Biochemist: The target is a TfoX/Sxy family protein from Alphaproteobacteria: MMTSSQTAYADVLERYRELVADTAGEKVKGKASPNTSMNGNMFSFLDKTGTLCIRLSEEDRAAFAADFEAGPVVQYGAVMKEYVSVPLQVLADPDALGGWFARSLAHAQSLPAKATRKK

The starting nanobody, numbered sequentially along its chain, is: QVQLQESGGGLVQAGGSLRLSCAASGHTFSIYGMGWFRQAPGKEREFVGAIDSDGDETSYADSVKDRFTISRDNAKNTVYLEMNNLKPEDTAVYYCAAARGDIPQLLFRDNYDYWGQGTQVTVSS

Modelled complex:
């Protein structure tokens, strides 16, 4: 049981790192909670179960839901309204995954810069 | 370097209220988002709520939504957790924490760099 989950996690983490390097030219941040941000806005993360979650615009979330059964993403008991979980069939398809990840990045780029730069 | 110290915990009857405070010292408090977490015996530390560095956005766990309110006073380097309509399942050690980043990042306990020592809240039935 745990061995199967650990094997799946390692595979997903490696694919996530490759995806981020290929798409954004950036690196995954975080040791226990791998994630990516653009201008202080987080737009993707890998949860503790190995599920990749990406932030999308409302329009792109609707398009994602039309092709996949995607429920709300919940982390530590809080609903992450702008996020969707990426199903295994998309994770296994580098072109589809790259496309959705690029939409996520573009959405993050459109958001106002946040966090440490505001005074 | 940020140092955090919680206060305001105690024993309260179900349906009651408490306000926790978290005093911060060290470098610029206003660049940090702040979170409240809680840990019951034998359980992992769980997210309660978070507030961004300028106080514009907040987020809460569903279990405490509409009962708990986070606020901050950057002039006093203090963040607050106002807890109303307390239930026995709210019994836990409550921790404040600080991190750089926005609300999505502030939902993950692993993204926090600084933690207080915790204050006990006990809700009796």
């Amino acid at each position: 049981m745990m061995t199967s989950s650990q094997t799946a996690y390692a595979d997903v983490l490696e694919r996530y790192r490759e995806l981020v390097a290929d798409t954004a030219g950036e690196k995954v941040k975080g040791k226990a909670s791998p994630n990516t941000s653009m201008n202080g806005n987080m737009f993707s993360f890998l949860d503790k179960t190995g599920t990749l979650c990406i932030r999308l615009s409302e329009e792109d979330r609707a398009a994602f839901a039309a092709d996949f059964e995607a429920g709300p993403v919940v982390q530590y008991g809080a609903v992450m309204k702008e996020y969707v979980s990426v199903p295994l069939q998309v994770l296994a398809d580098p072109d589809a995954l790259g496309g959705w990840f690029a939409r996520s990045l573009a959405h993050a780029q459109s958001l106002p810069a946040k966090a440490t730069r505001k005074k | 370097q940020v140092q955090l110290q919680e206060s305001g915990g105690g024993l309260v009857q179900a349906g009651g209220s408490l306000r926790l405070s978290c005093a911060a010292s060290g470098h610029t408090f206003s660049i940090y988002g702040m979170g409240w977490f809680r840990q019951a015996p034998g359980k992992e530390r769980e997210f309660v709520g978070a507030i961004d560095s300028d106080g514009d956005e907040t987020s809460y766990a569903d279990s405490v939504k509409d009962r708990f309110t986070i606020s901050r006073d950057n002039a006093k380097n203090t963040v607050y957790l106002e807890m109303n309509n307390l239930k026995p399942e709210d019994t836990a050690v409550y921790y404040c924490a600080a991190a750089r980043g926005d609300i999505p990042q502030l939902l993950f306990r692993d993204n926090y760099d600084y933690w207080g020592q915790g204050t006990q809240v006990t809700v009796s039935s």

Structural biologist: All the structures and binding effects here come from computation rather than measurement.

Biochemist: What does Leu107→Phe do in the nanobody's CDR3?

Structural biologist: It ranks worse. Leucine lies against the target's Ala78 and Met80, whereas phenylalanine leaves the complex without a reliable pose. The ring may be awkward to fit in this setting. The starting design remains the parent, the best so far.

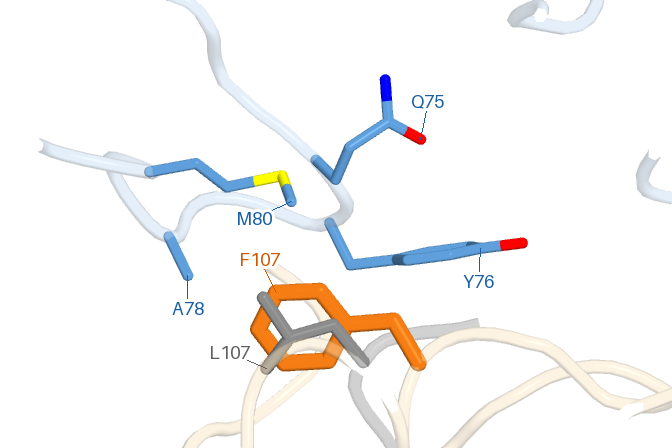
Leu107→Phe is shown with target Gln75, Tyr76, Ala78 and Met80, with the old side chain gray, the new one orange and target residues blue. Each close-up shows one of several predicted models, with close polar atoms joined by dashes; the text counts only contacts that most of the models share.

Biochemist: And Pro104→Ala, in the same loop?

Structural biologist: That is a predicted gain, and it becomes the parent. Alanine keeps proline's contact with target Met42 and adds target Tyr83. The binder's Asp102 also gains a backbone hydrogen bond to target Gly40 and contact with Asn41, while its Asp52 forms a salt bridge with target Lys114. Removing the rigid ring probably lets the loop settle more closely.

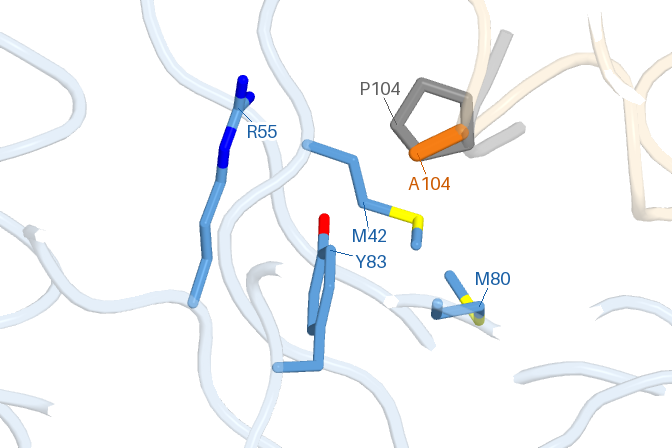
Pro104→Ala is shown with target Met42, Arg55, Met80 and Tyr83.

Biochemist: What about Asp102→Gly?

Structural biologist: Predicted binding is greatly reduced. Aspartate forms a salt bridge with target Arg55, hydrogen-bonds to the backbone of Gly40 and Met42, and touches Asn41 and Lys114. With glycine, no dependable pose emerges, suggesting that the carboxylate anchors the loop. The parent stays.

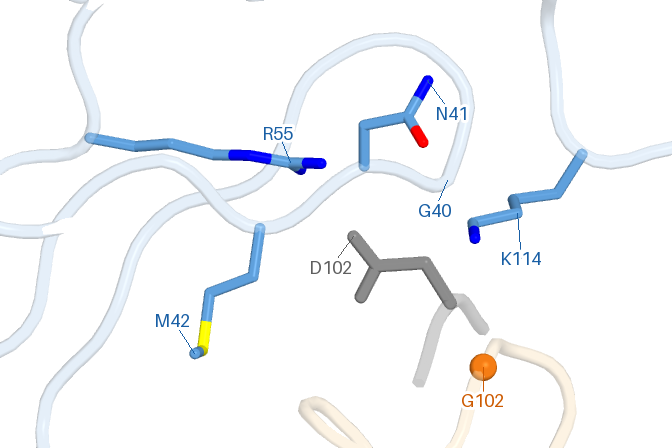
Asp102→Gly is shown with target Gly40, Asn41, Met42, Arg55 and Lys114.

Biochemist: How do Asp102→Ser and Phe108→Val fare together?

Structural biologist: They rank far worse and are dropped. Serine lacks the charge that pairs with target Arg55, and valine is probably too small to replace a ring resting on target Ser33, Met42, Phe45, Gln75 and Tyr76. The pose becomes uncertain, and either substitution could be responsible.

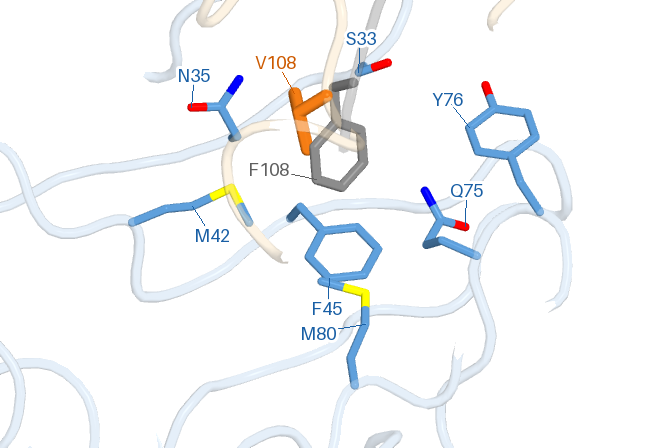
Phe108→Val is shown with target Ser33, Asn35, Met42, Phe45, Gln75, Tyr76 and Met80.

Biochemist: What happens with Gly101→Gln?

Structural biologist: It gives a large predicted loss, so glycine stays. This CDR3 residue only grazes target Gly40 and Lys114, yet glutamine leaves the binder with no convincing placement. The loop may need glycine's unusual backbone freedom, or have no room for a side chain here.

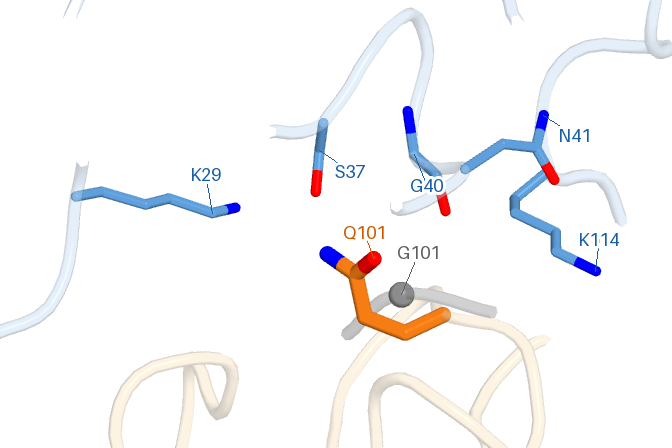
Gly101→Gln is shown with target Lys29, Ser37, Gly40, Asn41 and Lys114.

Biochemist: And Asp110→Glu, further along CDR3?

Structural biologist: Predicted binding is essentially unchanged. Aspartate hydrogen-bonds to the backbone of target Ala32 and Ser33, while the longer glutamate rests against Gly30 and Ala32. That target loop seems to accept either arrangement, and the parent keeps aspartate.

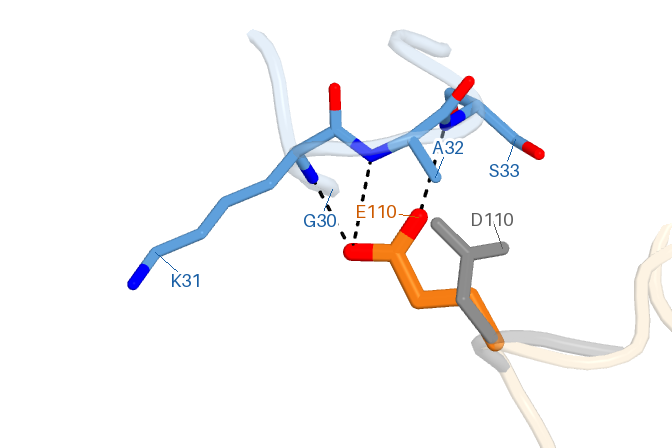
Asp110→Glu is shown with target Gly30, Lys31, Ala32 and Ser33.

Biochemist: What does Arg100→Val do in CDR3?

Structural biologist: It ranks about level with the parent and is not kept. Arginine has no lasting target contact, whereas valine meets target Ala115, Thr116 and Arg117. The binder's Asn111 also gains a backbone hydrogen bond to Arg117, and its Asp113 a salt bridge. Why these additions bring no benefit is unclear.

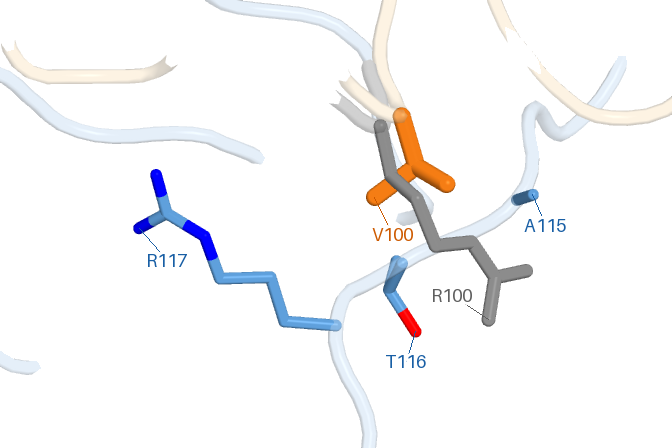
Arg100→Val is shown with target Ala115, Thr116 and Arg117.

Biochemist: How about Asp54→Gly in CDR2 with Gly101→Asn?

Structural biologist: The pair is computed to be strongly unfavorable and is discarded. Binder position 54 makes no stable contact either way, and asparagine, like glycine, only brushes target Gly40 and Lys114. But the pose shifts. Despite some new packing, the binder loses Asp52's salt bridge and the backbone bonds from Asp62 and Asp102 to target Gly77 and Gly40. Asp102 also approaches the like-charged target Glu82. A need for glycine at 101 would fit, though this round cannot isolate it.

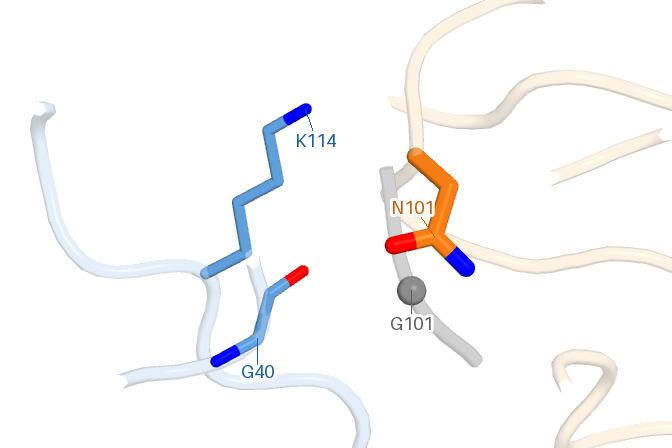
Gly101→Asn is shown with target Gly40 and Lys114.

Biochemist: What about Phe108→Tyr?

Structural biologist: That ranks far worse, so phenylalanine stays. Its ring sits in the largely nonpolar patch around target Met42, Phe45 and Tyr76, and with tyrosine no trustworthy pose is found. The added hydroxyl may crowd the site or be buried without a hydrogen-bonding partner.

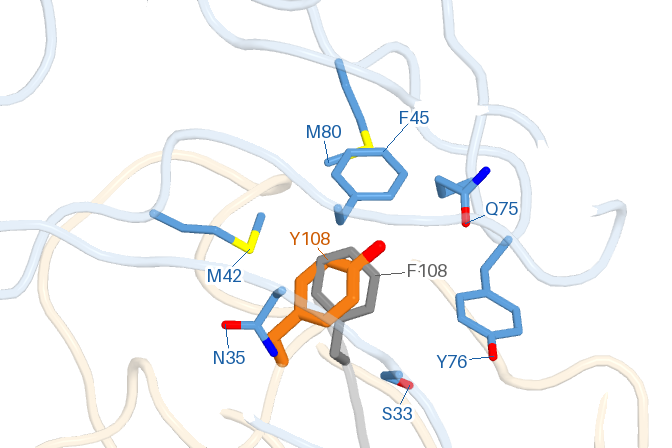
Phe108→Tyr is shown with target Ser33, Asn35, Met42, Phe45, Gln75, Tyr76 and Met80.

Biochemist: And Gln105→Tyr with Arg109→Glu, both in CDR3?

Structural biologist: Predicted binding is improved, and both enter the parent. Glutamine touches target Met42; tyrosine retains that, adds Ser37 and hydrogen-bonds to Lys29. Neither residue at binder position 109 holds a target contact. The binder's Asp110 gains contact with target Gly30, while its Asp62 loses the backbone bond to Gly77. Tyrosine's reach is a plausible explanation, but glutamate could also help near this lysine-rich site.

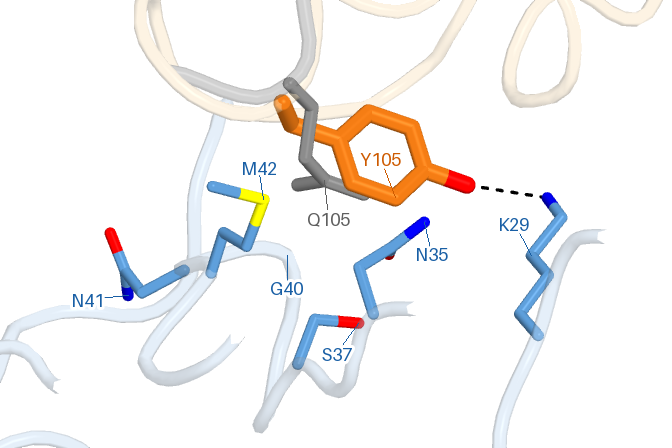
Gln105→Tyr is shown with target Lys29, Asn35, Ser37, Gly40, Asn41 and Met42.

Biochemist: What comes of Gly101→Ser with Asp102→Tyr?

Structural biologist: A large predicted loss, leaving the parent in place. The binder adopts a different pose, with serine off the target and tyrosine against target Ala78, in place of aspartate's bonds to Gly40, Met42 and Arg55. Both positions have already proved sensitive alone, so either could contribute.

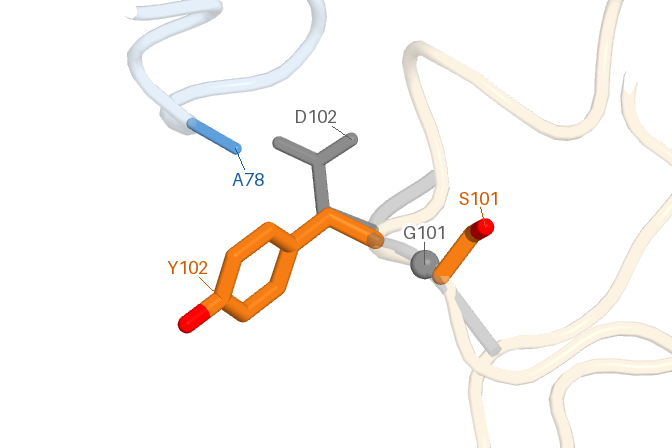
Asp102→Tyr and Gly101→Ser are shown with target Ala78, the old binder laid onto the new pose.

Biochemist: How does Asp52→Gln in CDR2 fare with Leu107→Phe?

Structural biologist: Predicted binding stays about the same, and neither is adopted. Glutamine gives up the salt bridge to target Lys114 and only skims it. Phenylalanine keeps leucine's contacts with target Ala78 and Met80 and adds Gln75. The effects may cancel, or both may be small; either way, this background tolerates the ring.

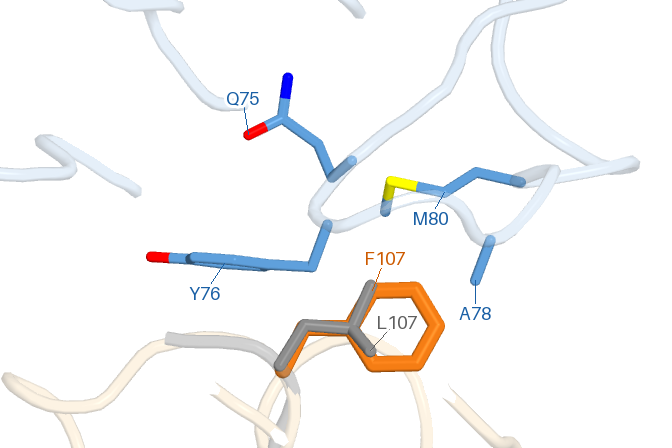
Leu107→Phe is shown with target Gln75, Tyr76, Ala78 and Met80.

Biochemist: And Tyr105→Asp with Leu107→Trp?

Structural biologist: They rank far worse and are set aside. The parent's tyrosine reaches target Lys29, Ser37 and Met42, and its leucine meets Ala78 and Met80, but the variant has no well-defined pose. Aspartate may be too short and polar, tryptophan too bulky, or both.

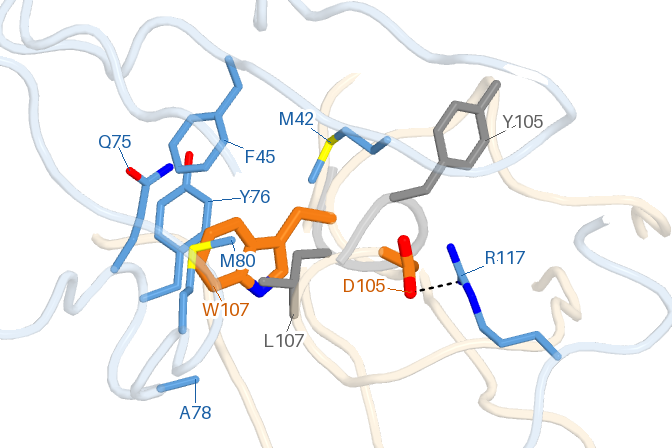
Tyr105→Asp and Leu107→Trp are shown with target Met42, Phe45, Gln75, Tyr76, Ala78, Met80 and Arg117.

Biochemist: What about Gly101→Ser with Phe108→Trp?

Structural biologist: Predicted binding falls sharply, so the parent stands. Tryptophan keeps target Ser33, Met42 and Phe45 but trades Gln75 and Tyr76 for Asn35 and Met80, while serine loses glycine's light contacts. As the pose shifts, the binder's Asp102 loses its bond to target Gly40, Ala104 leaves Tyr83, and Tyr105 leaves Ser37. Extra bulk at either position could displace the loop.

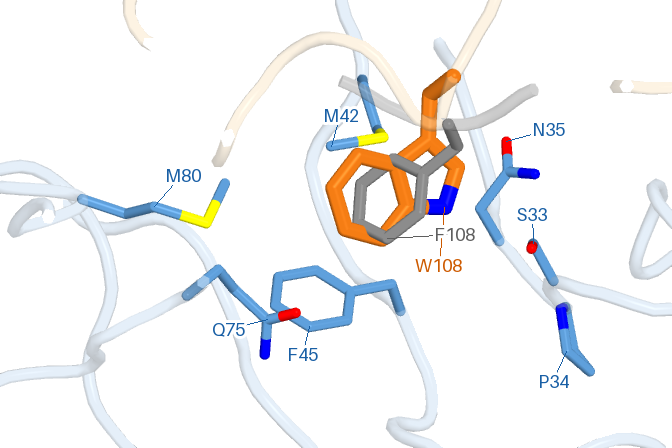
Phe108→Trp is shown with target Ser33, Pro34, Asn35, Met42, Phe45, Gln75 and Met80.

Biochemist: What does Arg100→Glu do?

Structural biologist: It is computed to be favorable and joins the parent. Arginine only grazes target Lys114. Glutamate rests on Ala115 and hydrogen-bonds to both the backbone and side chain of Thr116, and the binder's Gly101 gains a backbone bond to Lys114. Since valine's packing brought no predicted gain earlier, hydrogen bonding and an opposite charge may be what suits this basic tail.

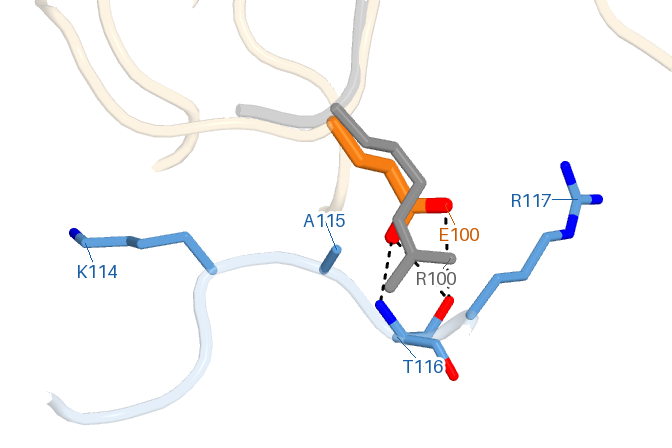
Arg100→Glu is shown with target Lys114, Ala115, Thr116 and Arg117.

Biochemist: And Leu107→Phe with Tyr112→Ile, both in CDR3?

Structural biologist: The pair ranks far worse and is not kept. Phenylalanine adds target Gln75 to leucine's Met80 contact, and binder position 112 has no persistent contact either way. The binder's Tyr105 gains a hydrogen bond to target Ser37, but its Glu57 nears the like-charged target Glu82. Its Glu100 loses Ala115 and the hydrogen bonds to Thr116, now merely touching that threonine. Tyr112 may support the loop's shape, though the substitutions cannot be separated.

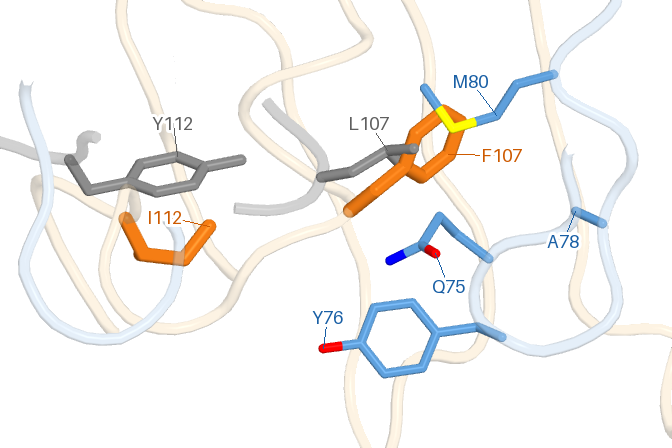
Leu107→Phe and Tyr112→Ile are shown with target Gln75, Tyr76, Ala78 and Met80.

Biochemist: Which design is best overall?

Structural biologist: The one carrying Arg100→Glu, Pro104→Ala, Gln105→Tyr and Arg109→Glu. It ranks far better than the start and has a confidently predicted interface. Its sequence is: QVQLQESGGGLVQAGGSLRLSCAASGHTFSIYGMGWFRQAPGKEREFVGAIDSDGDETSYADSVKDRFTISRDNAKNTVYLEMNNLKPEDTAVYYCAAAEGDIAYLLFEDNYDYWGQGTQVTVSS

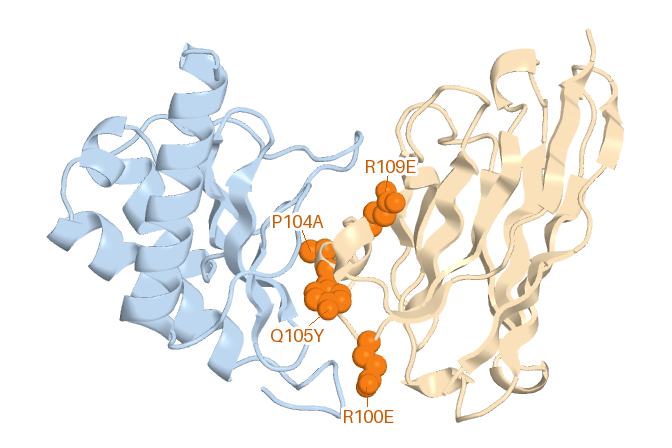
The whole final complex is shown with the target pale blue, the binder pale orange and side chains that differ from the start as orange spheres.

Biochemist: So what does this target want from a binder?

Structural biologist: The predictions favor an interface carried by CDR3, with framework Phe47 and Asp62 touching target Tyr76 and Gly77. At its core, the binder needs glycine at 101, aspartate at 102 to pair with target Arg55, and phenylalanine at 108 against target Met42 and Phe45.

Around that core, they favor a small alanine at 104 beside target Tyr83 and a hydrogen-bonding glutamate at 100 facing target Thr116. Tyrosine at 105, reaching target Lys29, is favored together with glutamate at 109. Leucine is the safer choice at 107 against target Met80, and either acidic residue serves at 110 beside target Ala32.

They argue against adding a side chain at 101, removing the charge at 102, or making the ring at 108 larger or more polar. Extra contacts alone promise little, especially when they come with a displaced loop or bring the binder's acidic residues close to target Glu82.